The target is a cytidyltransferase-like domain-containing protein from Acidaminobacter.

Target sequence: MTEVNKNKDKVSEKPCCGLVIGKFMPLHLGHVALIRFALKRCKQLTVAVVSKPSDPISFEVRLGWFEKLFKGAVTVKVVDLKAVHLPVTGGHTPEAEAAWTRYFAEAFPETDILFSSESYGDVLATALGIPHCLYDPNRNGHPVSGAQIRRNPEAYRDYLPEIVYKDLIKVHS

Starting minibinder sequence: MTPDEVRRIVLEILRSDIRLREFDEIMDELARKAKESGFTPKELRKLKAMRENARRYLERNAR

Predicted starting complex, target first:
């Protein structure tokens, strides 16, 4: 089946390069669902992991989770807050948004679409001039924070991949 | 009018107490000015994305 004209008719396929941003402390099943959703809707997916020296879970541990769960299906890159001097919290100030926008435009110039579960993703995607695909599969659930999970991993085991749970019970001690 | 100027305007709108009807009116005017300024098809697609993102944000955070 050699149809050059049919190949042209499929030019409007999925965006090439998606981006997901987060701390992933820990990576939980809500994050896994978001990433799997994004993988179906773009040709390549980058996961930007925000990291700083005071984080209770190292970037290297988090990278290991992505490697085992996604087996190279995503590209993982670190956003090292110490090295890039980015604002830690988004107070939605113009200065903070400008800094994050400049950083992402320079570090991820290939990004065609942002995937997130948060309305702040609309602000970032607007600043970058790209679409934002808001994915919130648990519309009536109570979002479980990474801090809650870290304080009591055993209580949140059903929200965690097994490899993540095992690492958390080691770190928790 | 340039794409960077449009981006800055939309970001300022997100920090305002604008109503959605006022937002839609401003974005309609920005779209007209962008066409008059010779925005490329790619730049017009970015403007459409910015409008969609901004509107969704305002709907969640509007008073």
């Amino acid at each position: 089946m050699t149809e050059v004209n049919k190949n042209k008719d499929k030019v409007s396929e999925k965006p090439c390069c998606g981006l997901v941003i987060g701390k992933f402390m820990p990576l939980h099943l809500g994050h896994v669902a978001l990433i799997r959703f994004a993988l179906k809707r773009c040709k390549q997916l980058t996961v930007a992991v925000v990291s700083k020296p005071s984080d209770p879970i190292s970037f290297e541990v988090r990278l290991g989770w992505f490697e085992k769960l996604f087996k190279g299906a995503v590209t993982v890159k670190v956003v090292d807050l110490k090295a890039v001097h980015l604002p830690v919290t988004g107070g939605h100030t113009p200065e903070a948004e400008a800094a994050w926008t400049r950083y992402f435009a320079e570090a991820f110039p290939e990004t065609d679409i942002l995937f997130s579960s948060e309305s702040y993703g609309d602000v970032l995607a607007t600043a970058l001039g790209i679409p934002h695909c808001l994915y919130d599969p648990n519309r009536n659930g109570h979002p479980v924070s990474g801090a809650q999970i870290r304080r009591n991993p055993e209580a949140y085991r059903d929200y965690l991949p097994e490899i993540v749970y095992k690492d958390l019970i080691k770190v928790h001690s | 009018m340039t794409p960077d100027e449009v981006r800055r305007i939309v970001l300022e709108i997100l920090r305002s107490d604008i109503r959605l009807r006022e937002f839609d009116e401003i974005m309609d005017e920005l779209a007209r000015k962008a066409k008059e300024s010779g925005f490329t098809p790619k730049e017009l697609r970015k403007l459409k994305a910015m409008r969609e993102n901004a509107r969704r944000y305002l709907e969640r955070n509007a008073r």

All structures and outcomes described here are computed, not measured.

The first variant makes the substitution L14I in helix 1 of the binder, where the leucine lies against target V123 and T126. It ranks better and becomes the working design. The isoleucine keeps V123 but lets go of T126. Its branched shape may fit this spot more comfortably, though the contacts alone do not explain the gain.

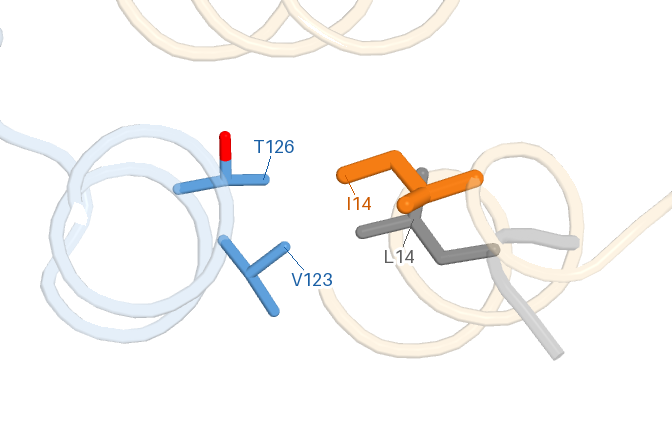
L14I beside target V123 and T126, with the old side chain in gray, the new one in orange and target residues in blue. Throughout, dashed lines are the polar contacts of just the one model drawn; some don't hold up in repeat predictions, and the text doesn't count them.

Next, D17G changes a loop residue with no lasting target contact, and M50Q replaces a helix 3 methionine resting on target T126. This variant scores below the working design. Q50 hydrogen bonds to the T126 backbone and reaches target G129, while binder R60 loses a salt bridge to target D136. That loss, or a loop loosened by glycine, could outweigh the new contacts.

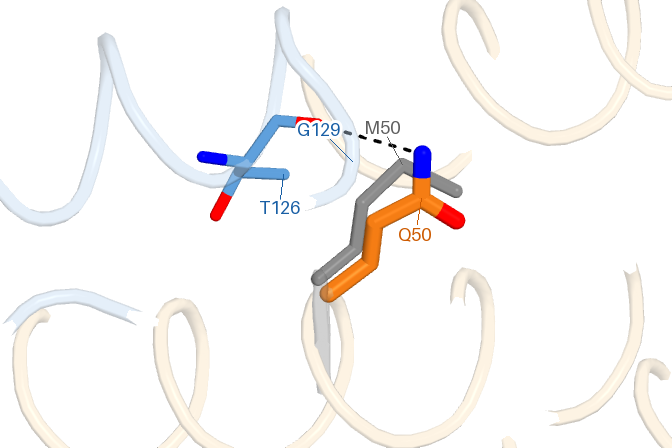
M50Q with target T126 and G129.

R7V and S16R both fall in helix 1, where R7 leans on target A127 and S16 has no regular partner. Computed binding goes down sharply, and the binder can no longer be placed reliably. Valine has less reach than arginine and is a poorer helix former, but either substitution could be responsible.

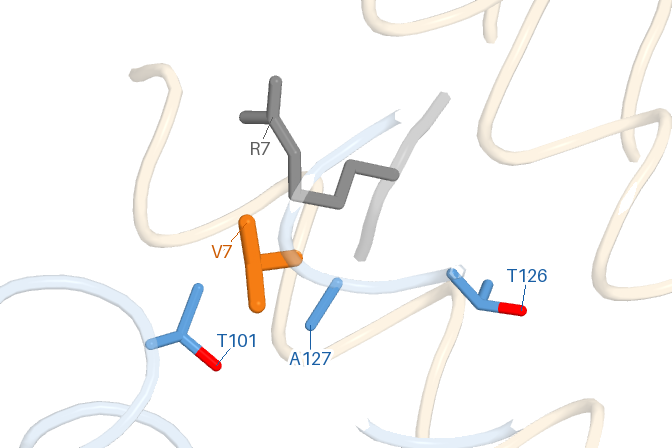
R7V with target T101, T126 and A127.

Another variant combines I13L, I14L and E52R. Of the three old residues, only I14 consistently meets the target, at V123. The combination ranks far worse, with no dependable binding mode. Since the starting design docks with L14, that reversion alone seems an unlikely cause, and suspicion falls on the other two substitutions or their combined effect.

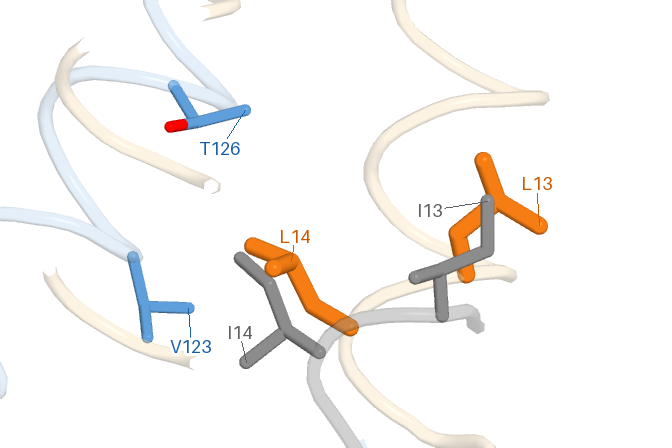
I14L and I13L, shown with target V123 and T126.

R56Y and R60L remove two arginines from helix 3. R56 forms a salt bridge with target D122, hydrogen bonds to the H132 backbone and touches L134. R60 also touches target L134 and pairs with D136, close to the like charge of R139. The variant underperforms badly in silico and gives no convincing complex. Neither replacement can form a salt bridge, and losing the polar network around R56 is a plausible cause.

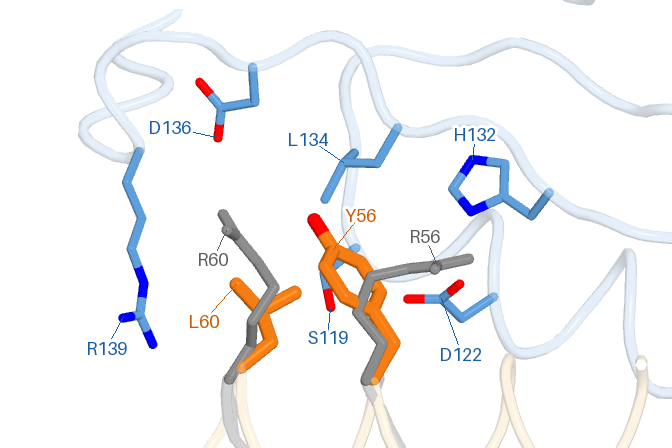
R56Y and R60L laid onto the earlier design's pose, with target S119, D122, H132, L134, D136 and R139.

M50Q now comes with I13M and E52T. M50 sits against target T126, whereas I13 and E52 make no sustained contact. This variant is predicted to bind better, and all three substitutions enter the working design. Q50 retains the T126 packing, adds target G129 and hydrogen bonds to the T126 backbone, as an amide is well suited to do. M13 and T52 stay off the target but may help the helices, so the credit cannot go to glutamine alone.

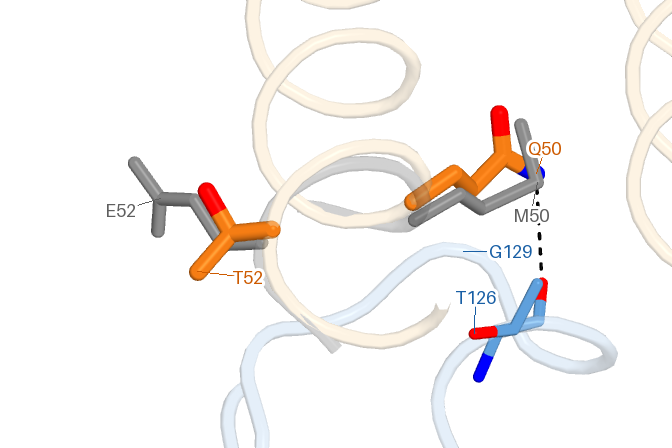
M50Q and E52T, shown with target T126 and G129.

P41N and N61L alter opposite ends of helix 3. P41 has no stable target partner, and N61 only grazes target S119. The pair ranks worse. Neither new residue settles against the target, so the contacts explain little; an altered helix start or an exposed leucine might be the cost.

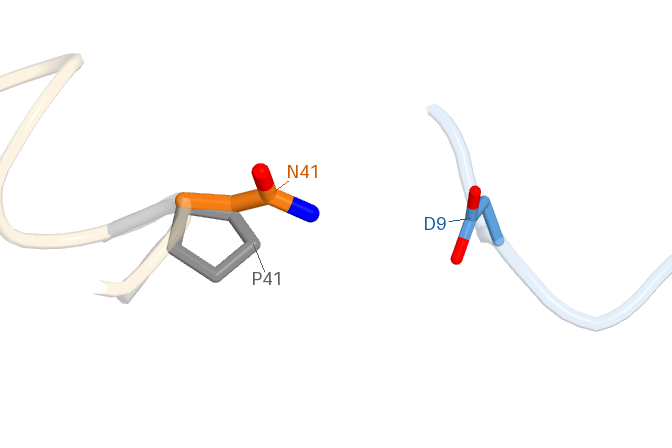
P41N with target D9.

P41H, R45N and A54S also lie in helix 3, where P41 and R45 have no persistent contact and A54 just brushes target T126. The result scores far below the working design and lacks a trustworthy pose. With so little direct contact at stake, the effect may run through the fold, since asparagine and serine favor helices less than the residues they replace.

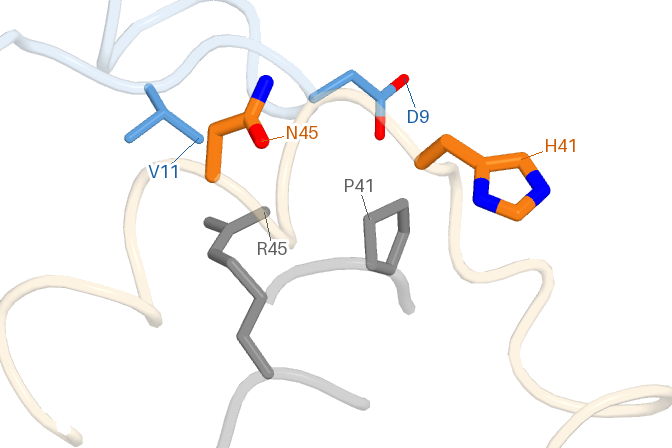
P41H and R45N overlaid on the earlier design's pose, with target D9 and V11.

The next variant carries P41V, A49V and N53Q. P41 is outside the steady interface, but A49 nestles against target I130 and P131, and N53 touches target D122 while hydrogen bonding to the backbone of I130 and H132. Computed binding drops steeply, leaving the binder's position uncertain. Glutamine's extra methylene could put those hydrogen bonds out of register, and valine could crowd the target loop.

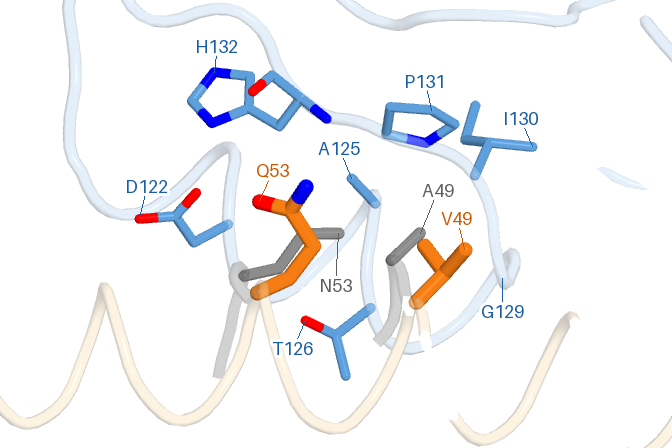
N53Q and A49V with target D122, A125, T126 and G129 through H132.

I14L and R15L change neighbors in helix 1. At this stage I14 touches target T126, and R15 lies along target P94 and forms a salt bridge with E97. The variant is predicted to bind much worse. L14 meets both V123 and T126, and L15 contacts P94 and E97 but cannot pair with the charge. Binder N53 and A54 gain contacts with target T126, while L11 loses its own and R60 leaves target L134. The missing salt bridge is the leading suspect, though the reversion at 14 may contribute.

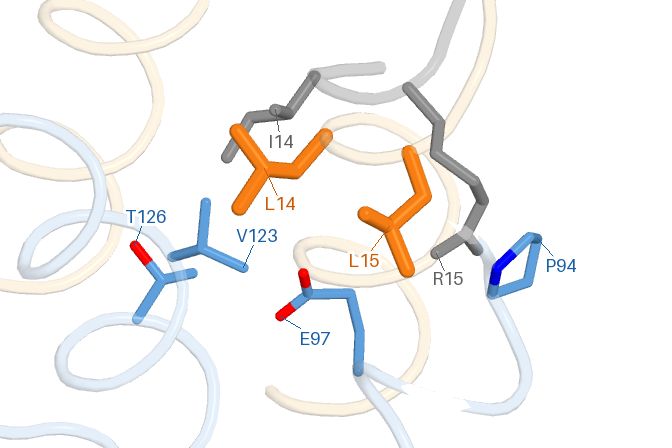
R15L and I14L with target P94, E97, V123 and T126.

R45E, A54V and R56E come together in helix 3. R45 has no regular target contact, A54 skims target T126, and R56 holds target D122 and the H132 backbone. This set ranks far worse, and no reliable complex emerges. Glutamate at 56 would face the like charge of D122, a likely penalty that agrees with the earlier variant lacking R56.

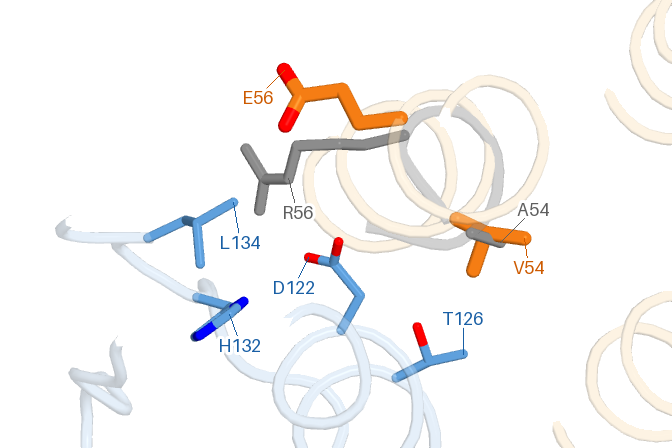
R56E and A54V superposed on the earlier design's pose, with target D122, T126, H132 and L134.

R15H, R45G and Q50M replace the arginine engaging target P94 and E97, an arginine with no steady partner, and the glutamine on target T126 and G129. The variant underperforms in silico. H15 hydrogen bonds to E97 but gives up the salt bridge and P94, and M50 keeps only the T126 packing. G45 has no lasting contact, and binder I14 shifts from target T126 to V123. Weaker polar contacts and a glycine within a helix could each play a part.

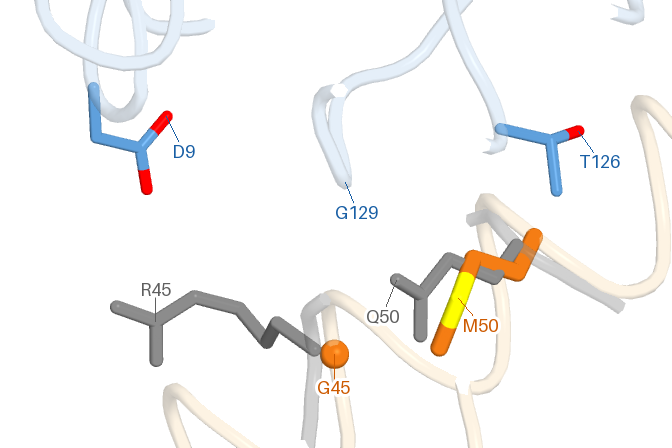
Q50M and R45G with target D9, T126 and G129.

R7V is then tried alone, replacing the arginine that rests on target A127. Computed binding goes down. Valine scarcely reaches A127, and binder I14 loses its contact with target T126, suggesting that the longer side chain helps seat helix 1. The drop is milder than it was alongside S16R, although the working design has also changed since then.

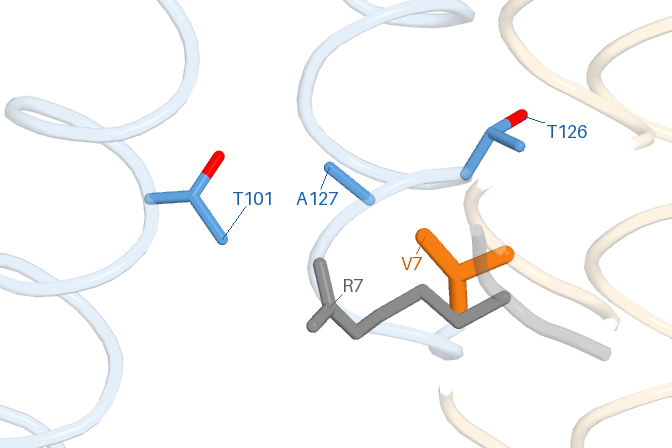
The single substitution R7V with target T101, T126 and A127.

K46S and R60E remove two positive charges from helix 3, where K46 lies against target G129 and R60 against target L134. The variant outperforms the working design in silico and takes its place. S46 hydrogen bonds to the G129 backbone, while E60 only brushes target S119 and L134. Binder I14 loses its packing against target T126, and Q50 its hydrogen bond there. A short hydroxyl side chain may suit the loop's backbone, but its effect cannot be separated from the charge reversal at 60.

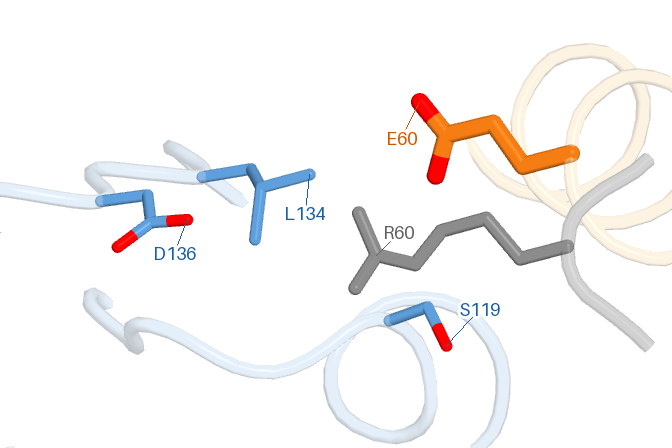
R60E with target S119, L134 and D136.

A49L enlarges the helix 3 alanine that sits against target P131. It scores far below the working design, with no credible docking. This single substitution is the clearest sign that the helix approaches the target loop too closely to admit a larger side chain.

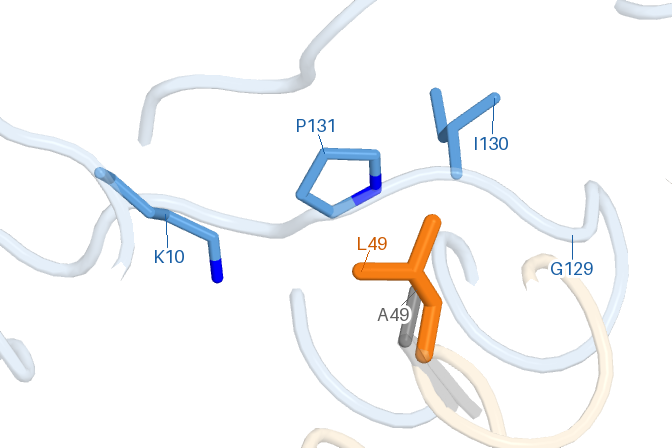
A49L with target K10, G129, I130 and P131.

I14S and A49M change an isoleucine now only lightly touching target V123 and T126, and the same alanine on target P131. The variant is predicted to bind far worse, and its pose is unresolved. Even flexible methionine seems too large at 49, in line with valine and leucine, though serine at 14 may also weaken the binder's hydrophobic packing.

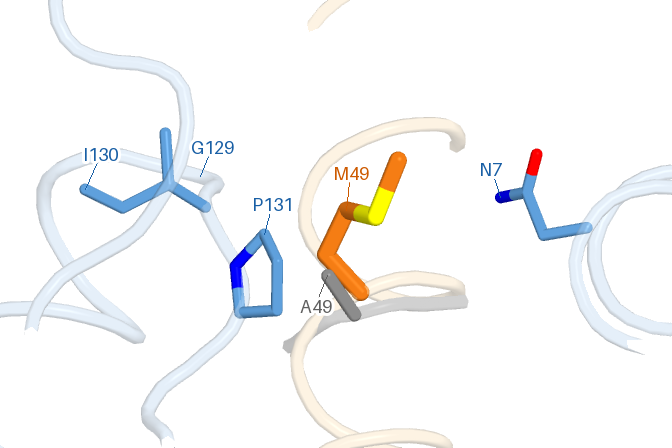
A49M with target N7, G129, I130 and P131.

L11E, M13I and E60R are made together. L11 covers target T126 and A127, M13 has no steady contact, and E60 grazes target S119 and L134. Computed binding falls a long way. E11 keeps only A127, I13 stays off the target, R60 meets S119, and binder I14 regains target V123. Putting a carboxylate where leucine provided nonpolar packing is a likely cost, but the variant also undoes two earlier substitutions.

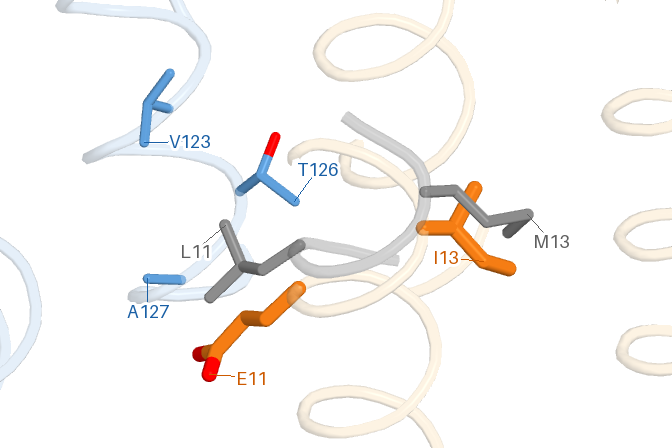
L11E and M13I with target V123, T126 and A127.

The best design overall carries I13M, L14I, K46S, M50Q, E52T and R60E. It ranks far better than the starting design, and its interface is predicted with confidence.

Final sequence: MTPDEVRRIVLEMIRSDIRLREFDEIMDELARKAKESGFTPKELRSLKAQRTNARRYLEENAR

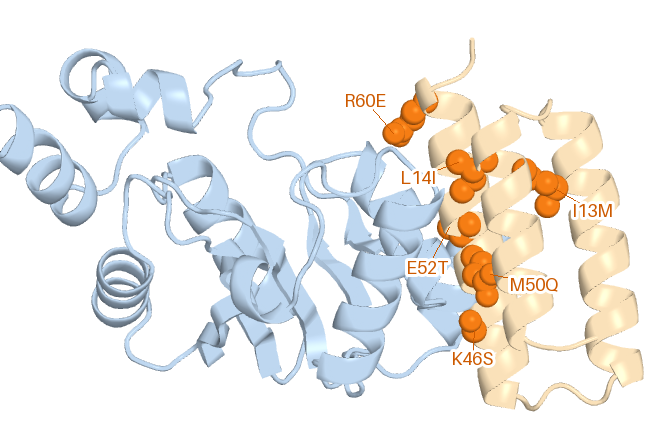
The final complex, with the target in pale blue, the binder in pale orange and side chains that differ from the start as orange spheres.

The predictions favor a binder that lays two helices over the target's helical stretch from S119 to A127 and the loop and strand beyond it. On binder helix 1, they favor nonpolar V10 and L11 over target T126, with L11 also covering A127, and an arginine at 15 to meet target P94 and E97. Single substitutions support isoleucine over leucine at 14 and arginine over valine at 7.

On binder helix 3, the favored arrangement is a small alanine at 49 against target P131, N53 bonding to the backbone of target I130 and H132, and R56 holding target D122 and the H132 backbone. Y57 spreads over target S119, D122 and V123, although, like V10, it is never varied. Neutral polar S46 and Q50 appear to suit the loop at target G129, but both arrive with other substitutions.

The predictions argue most directly against added bulk at binder position 49. On evidence from combined substitutions, they also disfavor a negative charge at 11, a longer amide at 53 and the loss of either R15 or R56.